The target was orotate phosphoribosyltransferase from the TACK group.

Target sequence: MESISLDLHSIGAVKLGNFVLSSGMRSPVYLDLRIVPSHPEVFRKIVSLSVQALKNLDFDIVCGIATGGLPLSSVIAYLMEKPLIYFRRSEKEHGTMKRIEGEVKKGANVIVVDDVATTGGSILEAVKALREQGAVVRKAFVVVDRGQGARKNLMAEDVELISITTLKKVLLELREAGAISGVEEVIKELE

Starting minibinder sequence: MRVEELEKMSAEEIERVLEKMSAEEIKSLGYRAMKKRASSKNFQVFSAELDDGFYEVIFELKN

Backbone model:
């Protein structure tokens, strides 16, 4: 299977640096796949790998996670000739409202698609909302699993996480290629 | 603090200021900096989508 690690690095979807998050925490690694659709060659490769990973799976509907998951899930659904729905948050004056947009028939087998998983929180929220509408959700798909607990958290809710790669694999492959250095401690902490 | 002050600061000075701020203060400063498109040779500010659907403000500090 062809690797996407160098592609992600070359377009800036994964970077090493000194990042300060709004939480005040520091990270030597930045990962954000939202720029991927702006790079058609990389996006086509990721779409192709995604369809290949999903082609033999049994599901009726693709549910994308807004916003980062919408470009990928839309193209996957189109190519595989599956209905598309999506999960988004909307805010009310006194709280966050979670919404499934689109038609979900009771008993439909839905796969949840996002670009990145960290803890799996957004995916789990979508799974809960879909199941409340009577859908069956057993699988989720992402391009990159950051290795921060998503697989375990989703498995606890009977959802298998499928990914093209993990952040750990990305960092290992970039180091082997000589594109980055100094990531040994970060790699050890990743799943 | 004012966004214009960030553009005059070293990466180390920005880091120390951010260490003393709450998450809400960091987010507010970052959004204001992004709206004004503030940056320098020492920093850049952008947002990333969080796993829970909210956006996180990120300061990249450049040594």
């Amino acid at each position: 299977m062809e690797s996407i690690s160098l592609d992600l690095h070359s377009i800036g979807a994964v970077k090493l640096g000194n990042f300060v998050l709004s939480s005040g925490m520091r990270s030597p690694v930045y990962l954000d796949l939202r720029i991927v659709p702006s790079h058609p060659e990389v996006f086509r490769k990721i779409v192709s790998l995604s369809v290949q990973a999903l082609k033999n799976l049994d599901f009726d509907i693709v549910c994308g996670i807004a916003t980062g998951g919408l470009p990928l899930s839309s193209v996957i659904a189109y190519l595989m000739e599956k209905p598309l729905i999506y999960f988004r948050r909307s805010e009310k004056e006194h709280g966050t409202m979670k919404r499934i947009e689109g038609e979900v028939k009771k008993g439909a087998n839905v796969i949840v698609v996002d670009d990145v998983a960290t803890t799996g929180g957004s995916i789990l929220e979508a799974v809960k909302a879909l199941r409340e509408q009577g859908a069956v959700v057993r699988k989720a798909f992402v391009v990159v699993d950051r290795g921060q607990g998503a697989r375990k958290n989703l498995m606890a809710e009977d959802v298998e996480l499928i990914s093209i790669t993990t952040l750990k694999k990305v960092l290992l492959e970039l180091r082997e290629a000589g594109a980055i250095s100094g990531v040994e401690e970060v790699i050890k902490e990743l799943e | 603090m004012r966004v214009e002050e960030l553009e005059k600061m070293s990466a180390e000075e920005i880091e120390r200021v951010l260490e003393k701020m709450s998450a809400e203060e960091i987010k507010s400063l970052g959004y204001r900096a992004m709206k004004k498109r503030a940056s320098s040779k020492n920093f850049q500010v952008f947002s990333a989508e969080l796993d829970d659907g909210f956006y996180e403000v990120i300061f990249e500090l450049k040594n």

All structures and effects on binding were computed, and none was tested by experiment.

The E60→I, L61→N mutant was predicted to bind the target worse than the starting design. Binder E60 had rested against target F19, while binder L61 had paired backbones with target N18 and lain against N18 and V20. The mutant could not be placed on the target with confidence, so its contacts offered no explanation, and the starting sequence remained the working design.

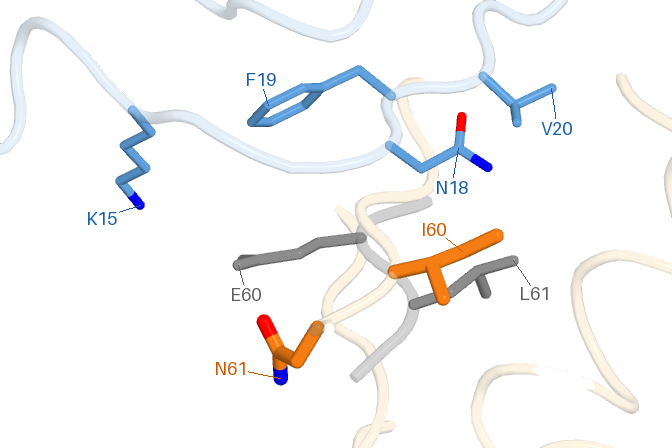
Binder mutations E60→I and L61→N beside target K15, N18, F19 and V20, with old side chains in gray, new ones in orange and target residues in blue. Throughout, dashed lines are the polar contacts of just the one model drawn; the text counts only contacts that most of the models share.

In the I26→R, A48→Q mutant, predicted recognition of the target was greatly improved. Binder I26 had merely touched target S22, whereas arginine also hydrogen-bonded to the backbone of S22 and S23. On the first strand, binder A48 had hardly reached the target, but glutamine formed a hydrogen bond to the backbone of target L31. Longer polar side chains probably satisfied exposed backbone groups, although their contributions could not be separated. This mutant became the working design.

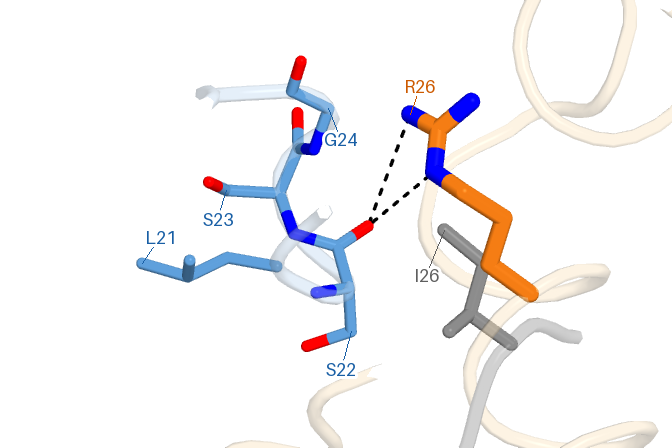
Binder I26→R beside target L21, S22, S23 and G24.

Together, E15→D, F46→L and F59→L weakened predicted binding. Binder D15 kept the salt bridge to target R26 but no longer lay against it. Binder L46 still met target F19 and Y30, and L59 still paired backbones with target V20. Elsewhere, binder Q48 lost its bond to target L31, and binder E49 came near the like-charged target D115. These indirect changes may have contributed, and the mutant was discarded.

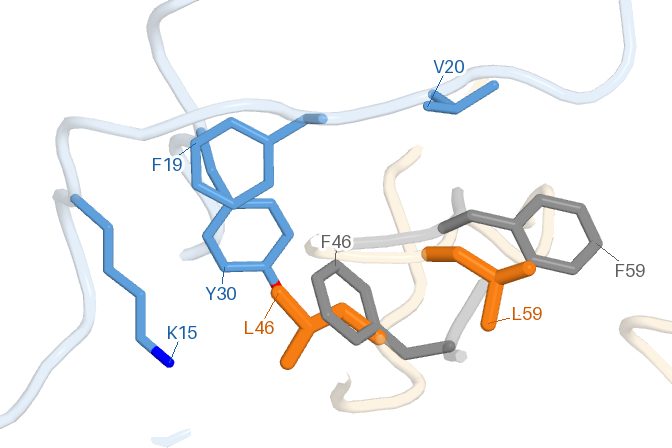
Binder F46→L and F59→L with target K15, F19, V20 and Y30.

The F46→H, D52→N mutant was predicted to bind better than the working design. Histidine kept binder position 46 against target Y30 but gave up target F19. In the binder's loop, D52 had made a backbone hydrogen bond to target R89, which N52 only grazed, while neighboring D51 shifted its packing from target T118 to G121. The contacts did not readily explain the gain. Both mutations were carried forward.

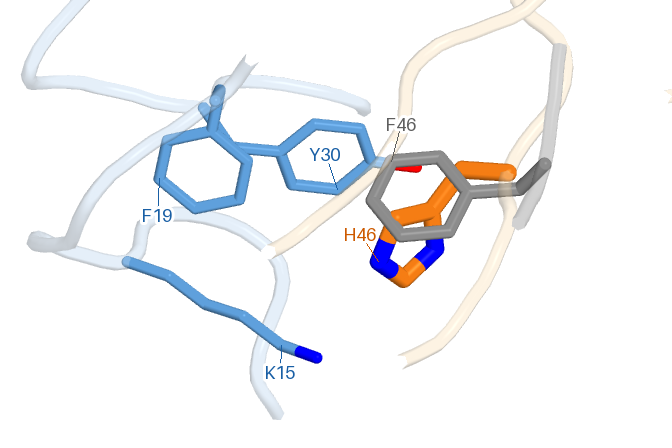
Binder F46→H near target K15, F19 and Y30.

With E15→T and D51→T, modeled recognition was poorer than in the working design. Binder T15 lost the salt bridge to target R26. Binder D51 had hydrogen-bonded to target T118, T119 and S122, whereas threonine retained only the contact with target G121. A carboxylate is well suited to accepting bonds from such hydroxyl and backbone groups, so the loss of either acid could have explained the result. Neither mutation was kept.

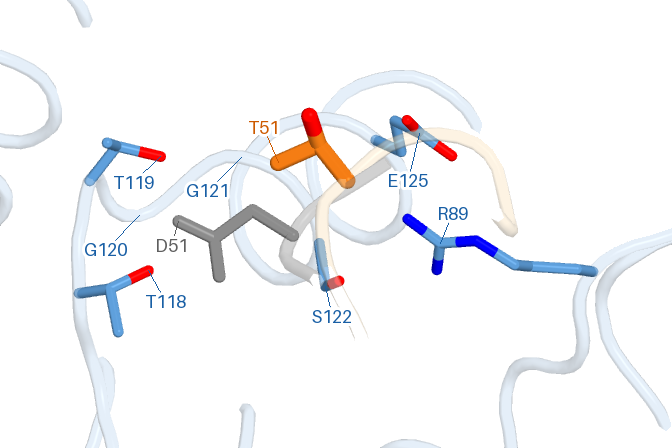
Binder D51→T with target R89, T118 through S122, and E125.

Combining A23→E, R37→G and F54→D strengthened predicted binding. On the binder's third helix, A23 had scarcely met target S22 and S23, and the longer glutamate settled against both. Binder positions 37 and 54 made no stable target contact before or after. Binder K27 also came to rest on target S22, and binder E49 gained a hydrogen bond to the backbone of target T67. Better coverage of the serines was a plausible cause, though E23 was not tested alone. All three mutations entered the working design.

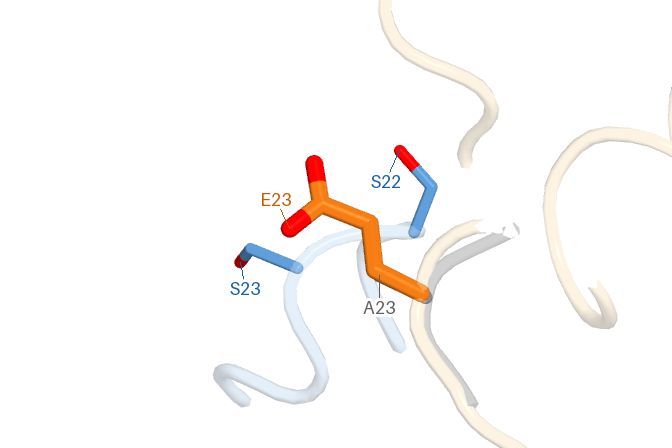
Binder A23→E beside target S22 and S23.

The E15→L, S47→L, V57→S mutant was expected to bind worse. Binder L15 still lay against target R26 but could form neither the salt bridge to it nor the hydrogen bond to target N18. Binder positions 47 and 57 kept their backbone bonds to target R34 and S22, respectively. The missing glutamate was the most visible defect, although serine also favors a strand less than valine does. The working design was retained.

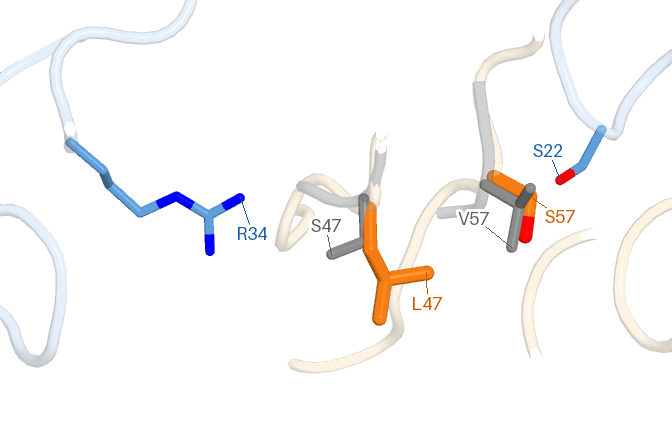
Binder V57→S and S47→L with target S22 and R34.

Predicted recognition was poorer in the E19→D, I58→T mutant, which was set aside. Binder E19 had formed a salt bridge with target R26, but aspartate, with the same charge and less reach, made no lasting contact. Binder I58 had lain against target F19, L21 and Y30, and threonine lost L21. Both the short acid and the more polar residue on a hydrophobic patch may have been unfavorable.

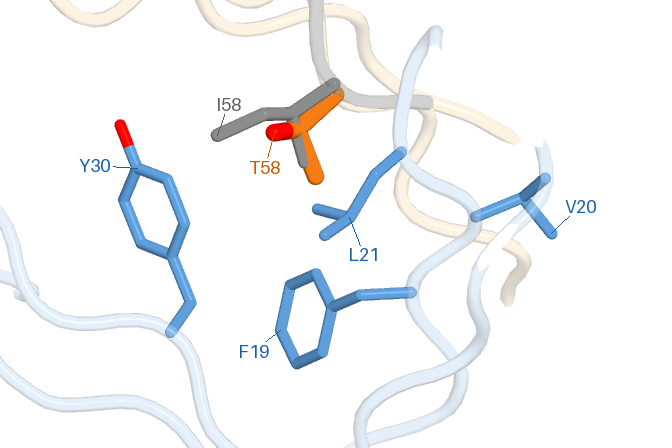
Binder I58→T with target F19, V20, L21 and Y30.

The mutations F59→M and E60→Q made predicted binding much weaker. Binder M59 preserved the backbone pairing with target V20. Binder Q60 stayed against target F19 but lost the salt bridge that E60 made with target K15 in the working design. Binder Q48 and E49 also lost their bonds to the target backbone, suggesting a disturbance beyond the missing charge. The mutant was dropped.

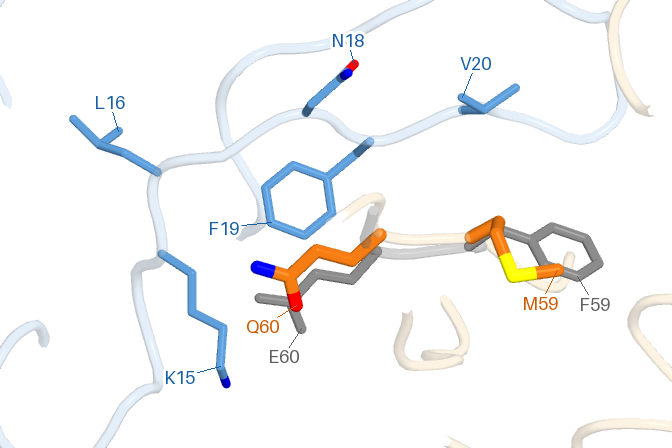
Binder E60→Q and F59→M with target K15, L16, N18, F19 and V20.

The E15→Q, Q48→V, G53→I mutant was predicted to bind far worse than the working design. Binder Q15 kept the hydrogen bond to target N18 but not the salt bridge to target R26. Binder V48 touched target Y30 instead of D32 and had no polar group to bond with the L31 backbone. Binder I53 gained a backbone bond to target R89, which glycine had only brushed, but binder L50 lost its own. The polar losses probably outweighed the new contacts, and nothing was carried forward.

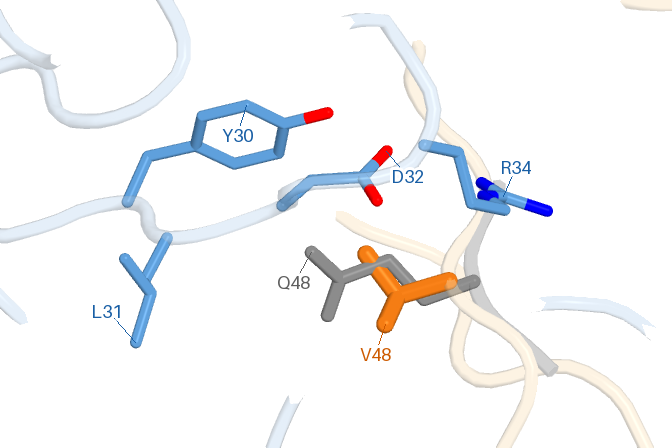
Binder Q48→V with target Y30, L31, D32 and R34.

In the E49→Q, I58→T mutant, computed recognition was far poorer. Binder E49 had hydrogen-bonded to the backbone of target T67 and engaged target R89, whereas glutamine made no persistent contact. Binder T58 this time still reached target F19, L21 and Y30. The larger drop than with the earlier T58 mutant pointed to a role for the charge at binder position 49, without isolating it. The working design stood.

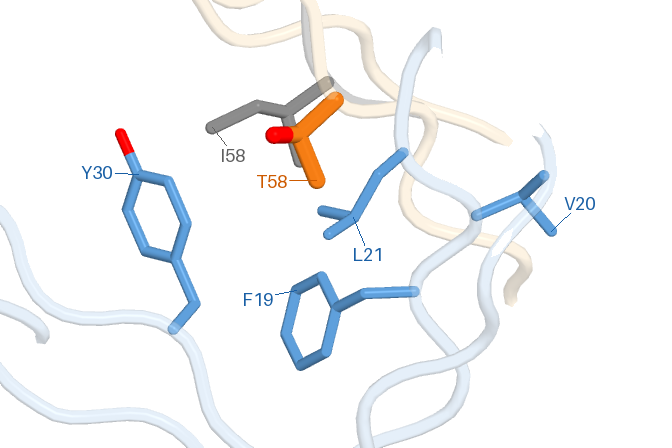
Binder I58→T beside target F19, V20, L21 and Y30.

Introducing E56→N and E60→M sharply reduced predicted binding. Binder N56 remained against target L21 and added hydrogen bonds to target S22. Binder M60 kept the contact with target F19 but, like glutamine before it, lost the salt bridge to target K15. Binder E49 and L50 also loosened their hold on target R89. The added bonds apparently did not compensate, and the mutant was discarded.

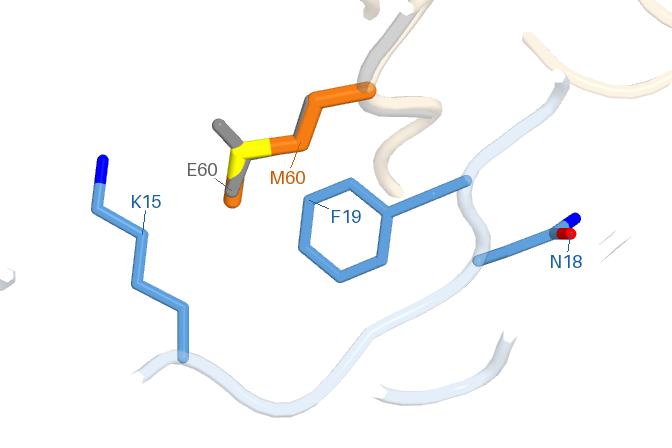
Binder E60→M with target K15, N18 and F19.

The E23→H, L50→V mutant was predicted to bind worse. Binder H23 covered target S22 and S23 as glutamate had, and added a hydrogen bond to S22. Binder V50, however, lost the backbone bond that leucine had made to target R89, and adjacent E49 lost its bond to target T67. The branched valine may have displaced this part of the first strand. Neither mutation was adopted.

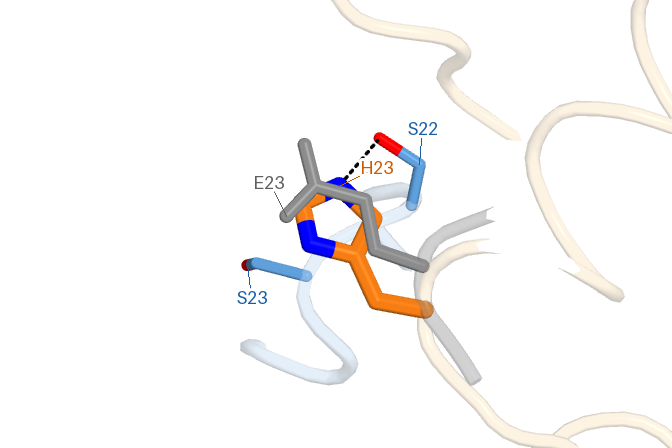
Binder E23→H beside target S22 and S23.

With E23→Q and N52→H, predicted recognition fell below that of the working design. Binder Q23 still lay against target S22 and S23, but binder R26 lost its bond to the S23 backbone. Binder N52 had only skimmed target R89 and S90, whereas histidine reached target E125 and hydrogen-bonded to it. The contacts gave no clear cause, although both mutants that replaced E23 had removed a negative charge. The working design was unchanged.

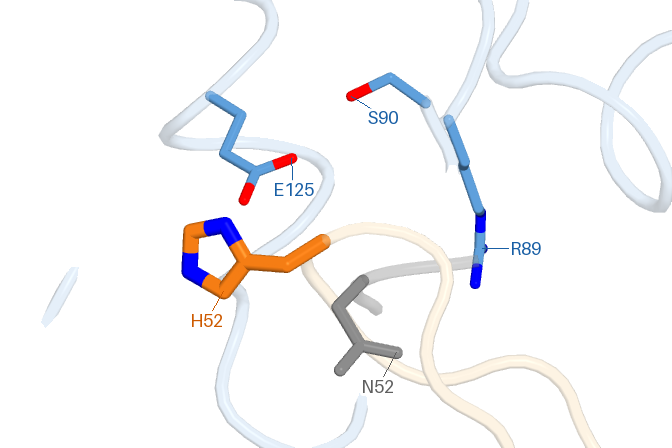
Binder N52→H with target R89, S90 and E125.

The pair E15→L and Q48→E greatly weakened predicted binding. Binder L15 again lost the salt bridge to target R26 and the bond to target N18. Binder E48 lost the hydrogen bond to the target L31 backbone and the contact with target D32. Unlike glutamine, charged glutamate cannot donate a side-chain hydrogen bond, and D32 may have repelled it. This mutant was also set aside.

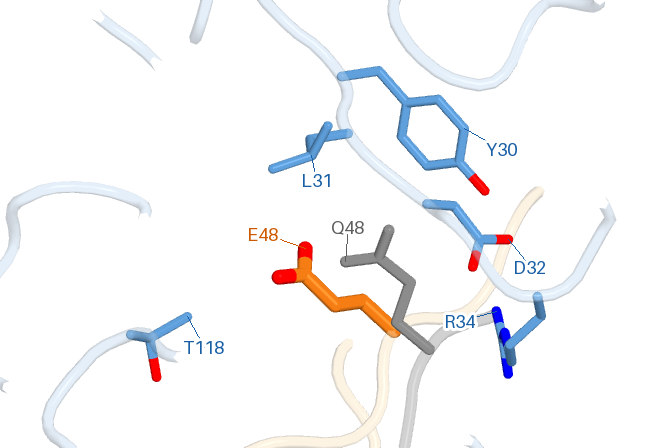
Binder Q48→E with target Y30, L31, D32, R34 and T118.

The best design overall carried A23→E, I26→R, R37→G, F46→H, A48→Q, D52→N and F54→D. It was predicted to bind far better than the starting design, with a confidently modeled interface.

Final sequence: MRVEELEKMSAEEIERVLEKMSEEERKSLGYRAMKKGASSKNFQVHSQELDNGDYEVIFELKN

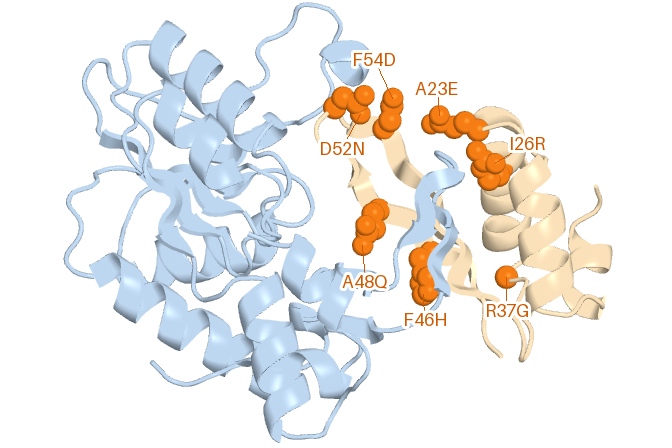
The final complex, with the target in pale blue, the binder in pale orange and side chains that differ from the start as orange spheres.

The predictions favored a binder whose second strand paired, through V57, F59 and L61, with the backbone of target S22, V20 and N18. Hydrophobic binder I58 lay against target F19, L21 and Y30, and histidine at binder position 46 sufficed beside Y30. Long polar side chains, binder E23 and R26, covered target S22 and S23, while the neutral amide of binder Q48 reached the target L31 backbone. Acids carried much of the rest: binder E15 and E19 against target R26, E60 against target K15, E49 at target T67 and R89, and D51 at target R89 and the T119 to S122 segment.

Because mutations were always made in combination, these preferences remained inferences. The predictions argued against neutralizing those acids, shortening the glutamates facing target R26, placing valine or glutamate at binder position 48, or putting threonine at binder position 58. New hydrogen bonds elsewhere did not rescue mutants that had given up these features.